A nanobody against a viral tail protein

The surface this binder covers is made mostly of strands, with hydrophobic side chains lying near charged and polar ones. It belongs to a tail protein from a viral metagenome, and the sequence may be just one domain.

Target: MADFRTIVNVAALAAFSDAGAEVVFGFEADSQLIINQSTIDVEISWDGQNVHKVLRPNEPDVATSWDHHKRTRVYVRRGAVPPGVANVEIIAATK

Starting nanobody: QVQLVESGGGSVQAGGSLRLSCAASGSTSSIEVMGWYRQAPGKQRELVAAIAIGGLTAYADFVKGRFTISRDNAKNTVYLQMNSLKPEDTAVYYCKAGRKDEEDPYRKIDYWGQGTQVTVSS

The two are predicted to dock like this:
């Protein structure tokens, strides 16, 4: 069983191509839980190109579980300019 | 399409414990995450804890190990065990369930319970 947990400050991440926007798990995850702990919208991508989810500040518990779509990484970026730190917690695991 | 019913709230003295339950019914097969939020008078609703269908959990920083979220898969029920309660934990606690849209699995649909009052006296 593998697991992964990190916190990413997206305040300086305007594009999925920015350094630090790509979060690599090191394994094919069976599940993910991504929590927007900031005061702004946060945009999520699994291909680094398309926005697949927008996490609003009042919806930080929305898990993006892809039981049939294993992923090795996730991309995160800010959806607005925050007043300061904009943390996103990213959790991934195998069964 | 999904109904959430919270129970287990009430009044306790500081240092006490309560266990909240949230039973989900209806079209529950596509629920991906359930969680607990709270709202104190004059404050914004804030995340307390979340649990994903795969069992991953996350907690707000203010929990500091005092609360534990868990799920009973057979009953479609999530629990919040709250220990070492403080007066600042006084709030209405809401259960939330998120499910994927049937036509677009990247979209989420949220359901909220009616809330249960927790009051902690000093």
């Amino acid at each position: 069983m593998a697991d992964f947990r990190t916190i990413v400050n997206v305040a300086a991440l305007a594009a999925f191509s920015d350094a630090g926007a790509e979060v690599v798990f090191g394994f094919e995850a069976d599940s993910q839980l991504i929590i927007n702990q900031s005061t702004i919208d946060v945009e999520i991508s699994w291909d680094g190109q398309n926005v697949h989810k927008v996490l609003r500040p009042n919806e930080p518990d929305v898990a993006t579980s892809w039981d049939h779509h294993k992923r090795t990484r996730v991309y995160v970026r800010r959806g607005a300019v925050p007043p300061g730190v904009a943390n996103v917690e990213i959790i991934a695991a195998t069964k | 399409q999904v109904q959430l019913v919270e129970s287990g709230g009430g009044s306790v003295q500081a240092g006490g414990s309560l266990r909240l339950s949230c039973a989900a019914s209806g079209s529950t097969s596509s629920i991906e995450v359930m969680g607990w939020y709270r709202q104190a008078p004059g404050k914004q609703r804030e995340l307390v804890a979340a649990i994903a269908i795969g069992g991953l959990t996350a907690y707000a920083d203010f929990v500091k190990g005092r609360f534990t979220i868990s799920r009973d898969n057979a009953k479609n029920t999530v629990y919040l065990q709250m220990n070492s309660l403080k007066p600042e934990d006084t709030a209405v606690y809401y259960c939330k369930a998120g499910r994927k849209d049937e036509e677009d699995p990247y979209r989420k649909i949220d359901y909220w319970g009616q809330g249960t009052q927790v009051t902690v006296s000093s």

Numbering is sequential along each chain, not by an antibody scheme. All structures and binding effects here are computed, not measured in a laboratory.

Initially, binder Leu56 in CDR2 rests against target Ser31, Gln32, Leu33, Ile91 and Ala92, and Tyr106 in CDR3 against target Trp46, His52 and Trp66. Each trial alters the running best, at first this starting design, and is compared with it.

Q: What does A52L/K100N/R107W/D110Y do?

A: Predicted affinity decreases. Leu52 in CDR2 presses on target Leu33, and Tyr110 in CDR3 removes a negative charge near target Glu59. But binder Leu56 loses target Ser31, Gln32 and Leu33, perhaps crowded out by its larger neighbor.

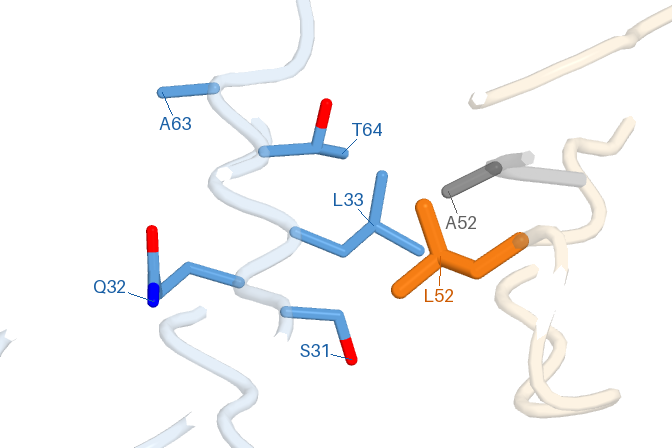
A52L near target Leu33 and Ala63, with the old side chain gray, the new orange and target residues blue. These views use one predicted model apiece and draw its polar contacts as dashes; the text follows the consensus of the predictions, so the two can differ.

Q: How does E32D/G35K/R107Q fare?

A: Predicted binding is greatly reduced, and no reliable complex emerges. Binder Glu32 (CDR1) and Arg107 (CDR3) only graze the target, and Gly35 (CDR1) has no lasting contact, so the old contacts offer little explanation.

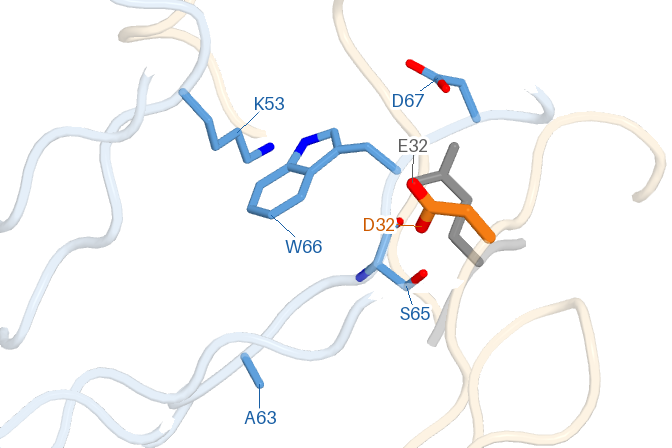
E32D near target Lys53 and Ser65.

Q: What about L56F/T57I/Y106W?

A: This is predicted to be highly deleterious, leaving the binding position uncertain. Two binder residues already fitted against the target, Leu56 and Tyr106, grow bulkier, possibly beyond the space available.

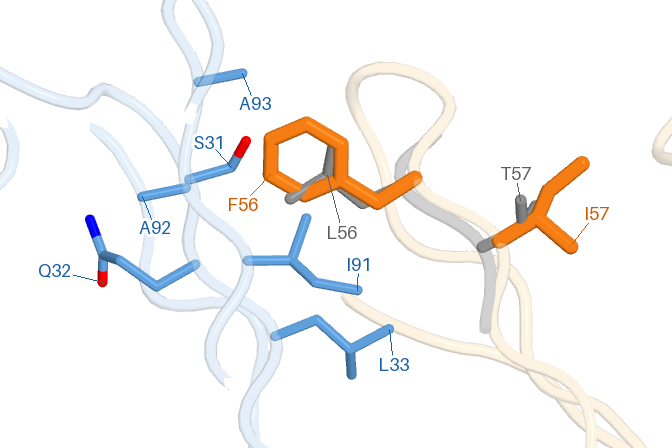
L56F/T57I near target Leu33 and Ile91.

Q: And V33L/T57F/K108N?

A: Predicted affinity increases, and this becomes the running best. In CDR1, Leu33 keeps valine's contact with target Val62, though not Ala63. Phe57 in CDR2 retains the backbone hydrogen bond to target Arg5, and binder Tyr59 gains one to target Gln37. Asn108 removes a CDR3 positive charge near target Lys53, which may help, but no substitution is tested alone.

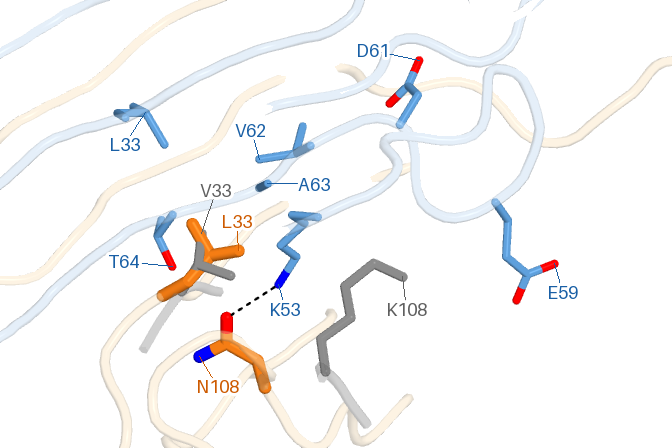
K108N/V33L near target Lys53 and Val62.

Q: What follows from L56I/K100R/Y106G/D110E?

A: The variant comes out behind in the prediction. Binder Ile56 keeps leucine's partners and adds target Ala93. In CDR3, however, Gly106 gives up tyrosine's packing against target Trp46 and His52, and Glu110 brings negative charge near target Asp61. Either could be costly.

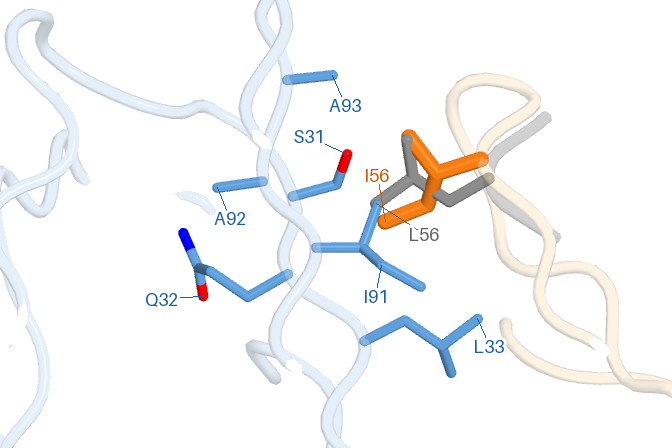
L56I near target Leu33, Ile91 and Ala93.

Q: How does L56I/F57S/Y106N compare?

A: It is expected to be a weaker binder. Ser57 still bonds to target Arg5 through the backbone, and Asn106 hydrogen-bonds to the backbone of target His52. However, it no longer rests on target Trp46, and binder Tyr59 loses its bond to target Gln37.

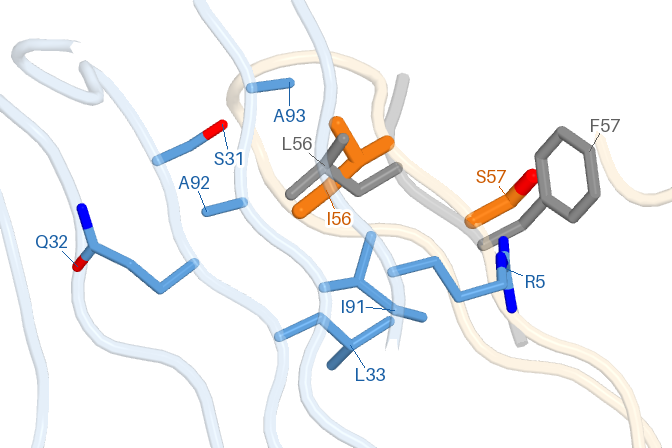
L56I/F57S near target Arg5 and Ile91.

Q: What happens with I53F/Y59K/Y106H?

A: Predicted binding is reduced. Binder His106 lies along target Val51 to Val54, hydrogen-bonding to the backbone at both ends. In CDR2, Phe53 finds no steady partner and Lys59 loses the bond to target Gln37, which may outweigh those gains.

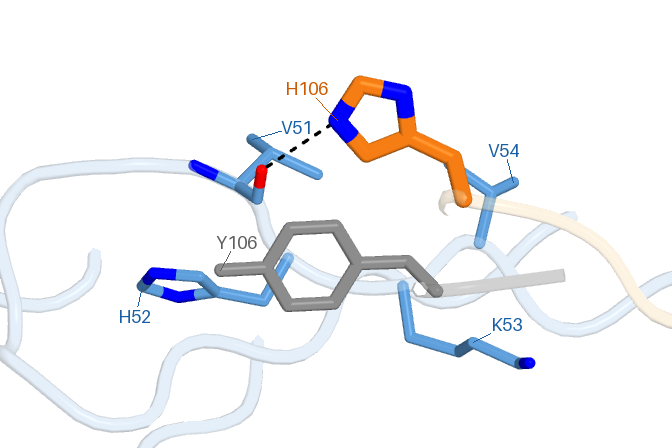
Y106H beside target Val51 to Val54, with the old binder laid onto the new pose.

Q: Where does A50D/A58T/Y106M land?

A: It falls far behind in the prediction, without a trustworthy pose. In CDR2, Ala50 sits near target Leu33 and Ala58 against target Ile35. Charged aspartate and polar threonine may suit those hydrophobic neighbors poorly.

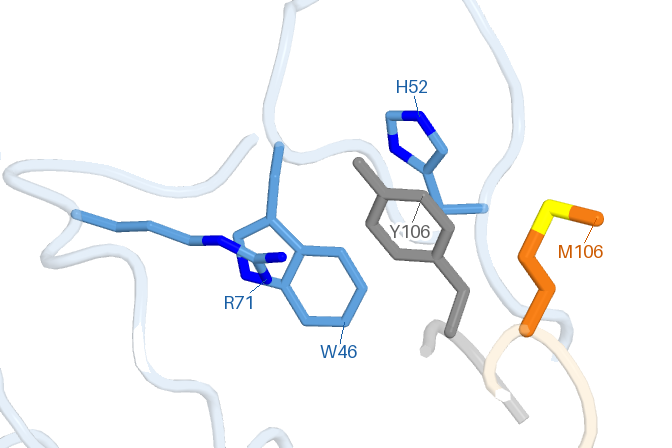
Y106M near target Trp46 and His52, with the variant laid onto the earlier pose.

Q: What does E32L/L33G/A58V bring?

A: Predicted affinity decreases, and the nanobody sits differently. Its Val58 reaches target Leu33 and Ile91 as well as Ile35, while its Leu32 meets target His68 and Lys95. Gly33 has no side chain to hold target Val62, which may explain the move.

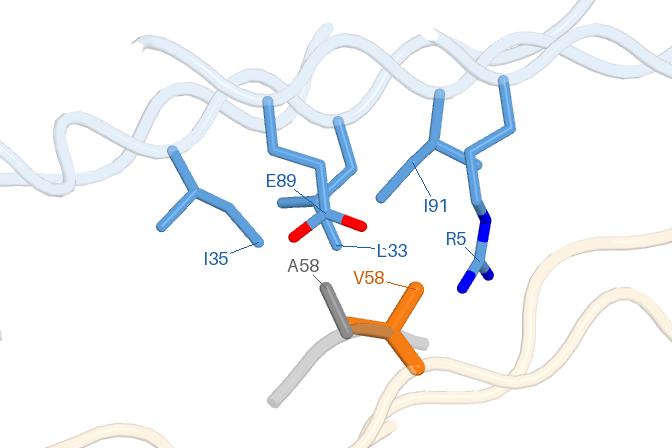
A58V near target Leu33, Ile35 and Ile91.

Q: What is the effect of L56Y/F57I/R107W?

A: Predicted binding drops sharply, and the complex cannot be placed with confidence. Tyrosine brings a ring and a hydroxyl where binder Leu56 meets target Leu33 and Ile91, plausibly a poor fit.

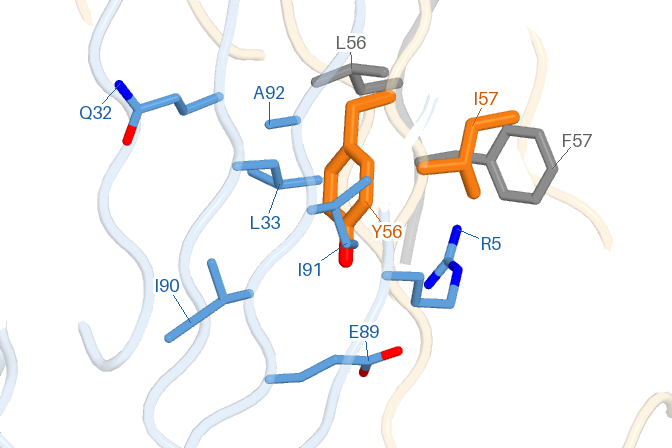
L56Y/F57I near target Arg5 and Ile91, with the variant laid onto the earlier pose.

Q: What of L33F/L56R/N108G?

A: A much weaker binder is expected, with no dependable pose. Arg56 puts a charge in leucine's largely hydrophobic seat, and Phe33 adds bulk where the binder meets target Val62. Either might disrupt the fit.

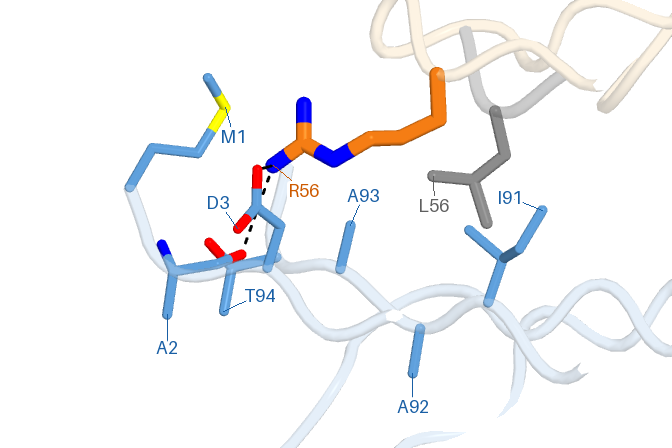
L56R near target Asp3, Ile91 and Ala93.

Q: How does A50Y/L56F/Y106F turn out?

A: It is predicted to be strongly deleterious, and its placement is unresolved. Aromatic rings replace binder Ala50 and Leu56, both near target Leu33, so crowding is a possible cause.

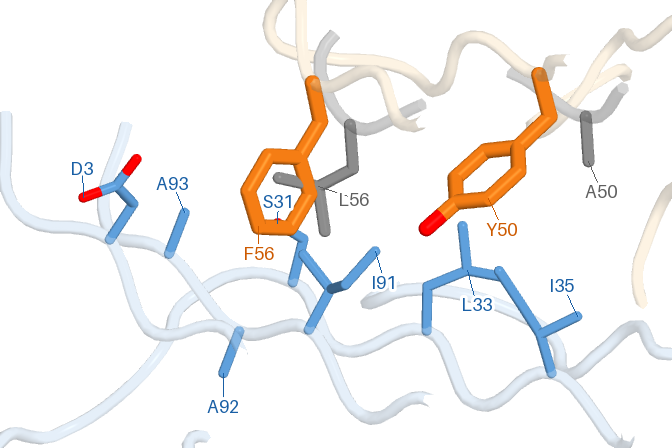
L56F/A50Y near target Leu33, Ile35 and Ile91.

Q: And E32D/I53S/F57T/N108S?

A: Predicted binding is reduced. Binder Asp32 gains contact with target Trp66, Thr57 preserves the backbone bond to target Arg5, and Ser108, like asparagine, only brushes target Lys53. These contacts do not explain the decline.

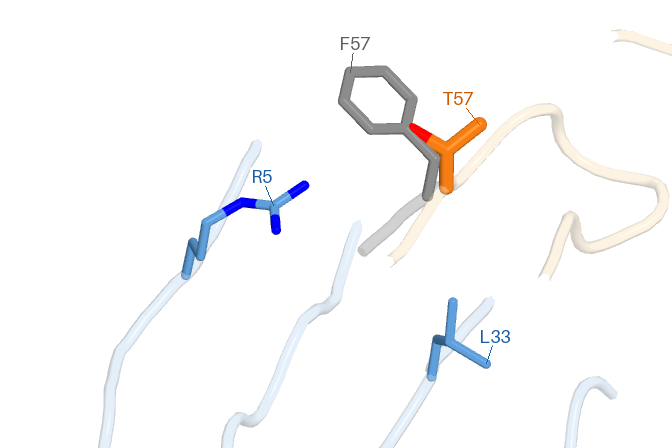
F57T near target Arg5 and Leu33.

Q: What comes of L56K/K96R/N108F?

A: Predicted affinity decreases greatly, with no credible arrangement of the chains. Lys96 and Asn108 in CDR3 have only marginal contacts to lose, so suspicion falls on Lys56, another charge aimed toward target Leu33 and Ile91.

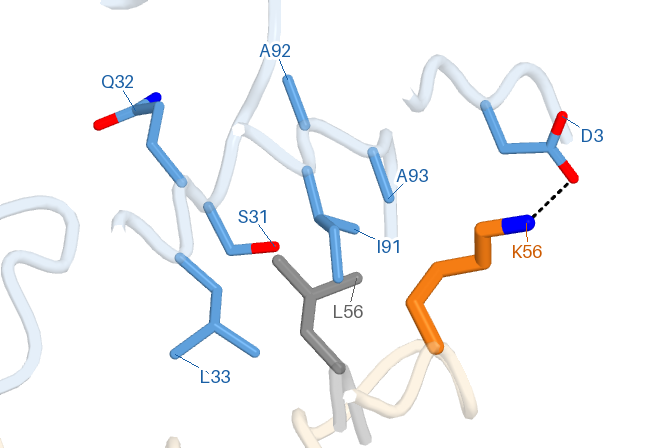
L56K near target Leu33 and Ile91.

Q: How about L56V/F57L/D110L?

A: This comes out far behind in the prediction, and its pose is uncertain. Shorter Val56 may fail to span from target Ser31 to Ile91 as leucine does, though the other substitutions could share the blame.

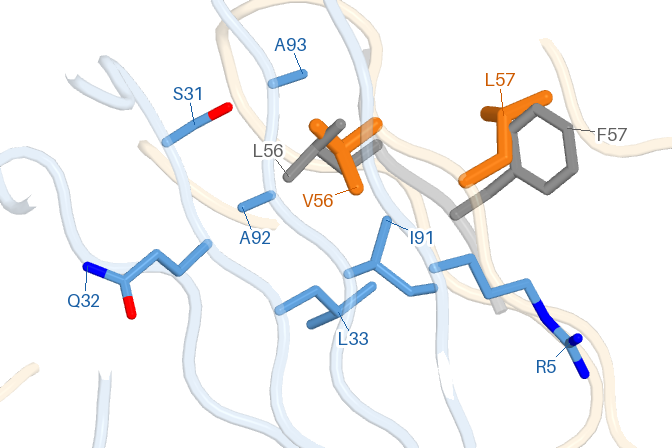
L56V/F57L near target Arg5, Ser31 and Ile91.

Q: What does L33Y/A50F/N108Y change?

A: Predicted binding is much reduced. Binder Tyr33 and Phe50 both press on target Val62, Tyr108 skims target Lys53 and Thr64, and binder Tyr59 loses its bond to target Gln37. The added rings may push CDR2 out of position.

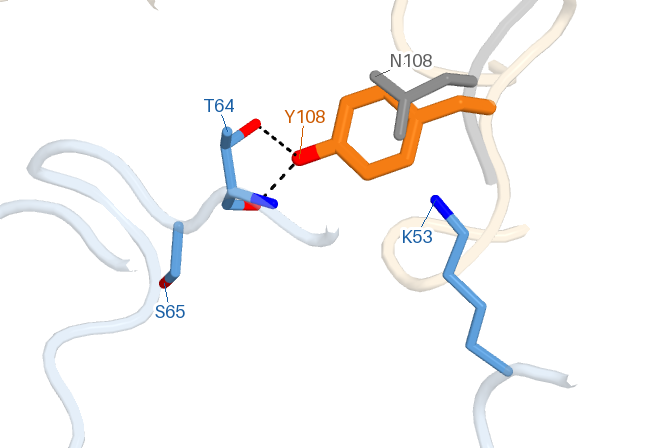
N108Y near target Lys53 and Thr64.

Q: What happens with A58L/Y106S/D110Y?

A: It is expected to be a far weaker binder. Ser106 makes a backbone hydrogen bond with target Val54, and Leu58 spreads across target Leu33, Ile35 and Ile91. Yet its neighbors Phe57 and Tyr59 lose their bonds to target Arg5 and Gln37, suggesting that leucine props the backbone away.

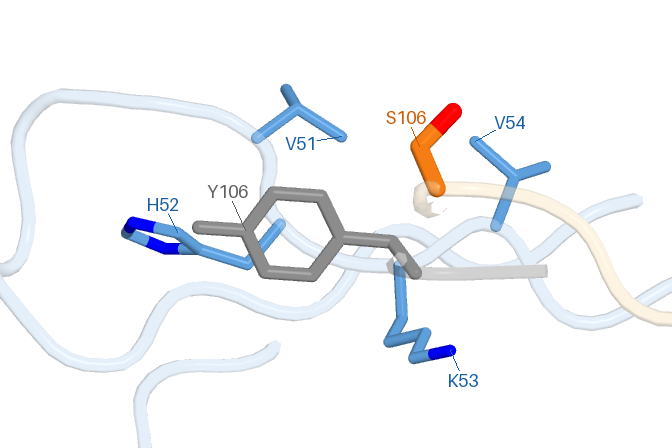
Y106S beside target Lys53 and Val54, with the old binder laid onto the new pose.

Q: How does E32D/A50T/G54V/Y106N do?

A: Predicted binding is improved, making this the running best. The pose shifts, and three weakly engaged binder positions find partners: Asp32 meets target Val62, and in CDR2, Thr50 meets target Pro60 and Val54 meets target Thr64. Asn106 trades tyrosine's packing for a backbone bond with target Val54. Framework Tyr37 moves from target Pro60 to hydrogen-bond with target Asn58, while binder Leu47 and Tyr59 lose target Ile35 and Gln37, respectively. E32D and Y106N also appear in losing variants, so the combination probably matters.

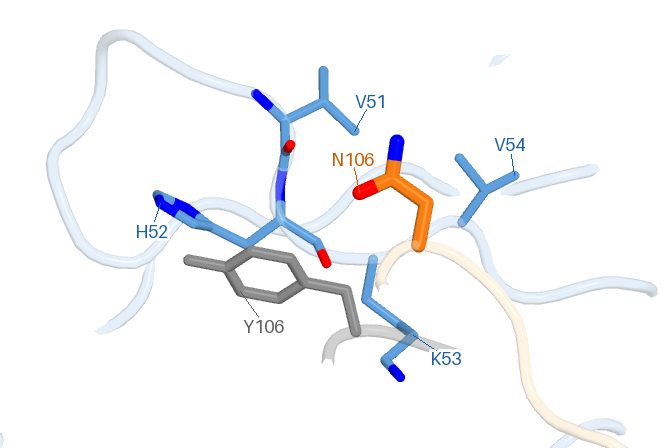
Y106N beside target Val51 to Val54, with the old binder laid onto the new pose.

Q: What about S29F/A58G/G98S?

A: This is predicted to be beneficial and is carried forward. Positions 29 (CDR1) and 98 (CDR3) have no steady target contact before or after. Gly58 gives up alanine's packing on target Ile35, which binder Thr50 now contacts. Binder Tyr59 regains its bond to target Gln37 and framework Leu47 gains a backbone bond to target Asn58, though binder Pro105 loses one to target Lys53. Glycine may let the chains settle closer, but its effect is not isolated.

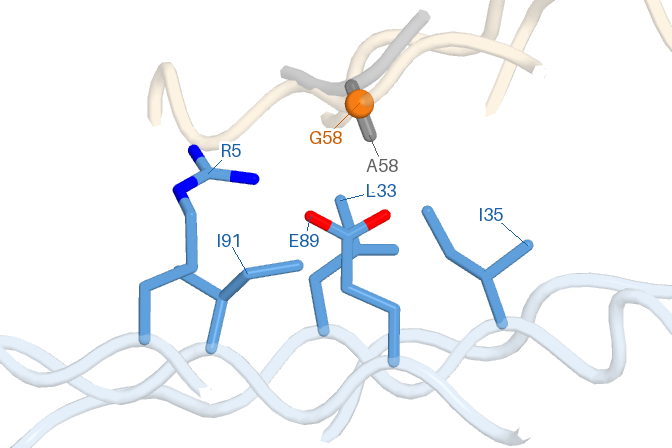
A58G near target Arg5, Leu33 and Ile35.

This design is the overall best, with a confidently modelled interface and far stronger predicted binding than the start. It combines V33L/T57F/K108N, E32D/A50T/G54V/Y106N and S29F/A58G/G98S.

Final nanobody: QVQLVESGGGSVQAGGSLRLSCAASGSTFSIDLMGWYRQAPGKQRELVATIAIVGLFGYADFVKGRFTISRDNAKNTVYLQMNSLKPEDTAVYYCKASRKDEEDPNRNIDYWGQGTQVTVSS

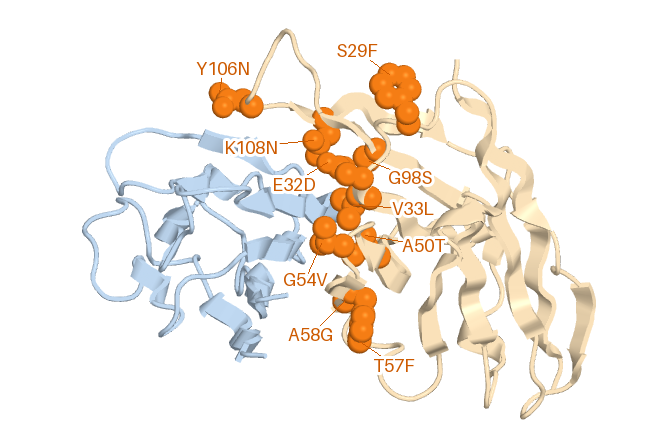
The final complex, with the target pale blue, the binder pale orange and side chains that differ from the start as orange spheres.

So what does this target want? The predictions favor leucine at binder position 56, against target Ser31, Gln32, Leu33 and Ile91. Every replacement loses, although always alongside other substitutions. They also favor a very small residue at 58, between Phe57 and Tyr59, whose backbone bonds reach target Arg5 and Gln37.

Around target Pro60 to Val62, modest side chains do best: binder Asp32, Leu33, Thr50 and Ala52. Framework Tyr37 and Leu47 hold target Asn58. CDR3 supplies polar partners, with Lys100 forming a salt bridge to target Asp61 and Asn108 hydrogen-bonding to target Lys53 and Asp61. Position 106 need not be aromatic.

The predictions argue against rings at binder positions 33, 50 and 56, charge at 50 or 56, and added bulk at 58. Even the best design leaves like charges close together, with binder Lys100, Arg107 and Asp110 near target Lys53, Arg56 and Glu59, respectively. Overall, the predictions favor compact side chains that leave room for backbone hydrogen bonds.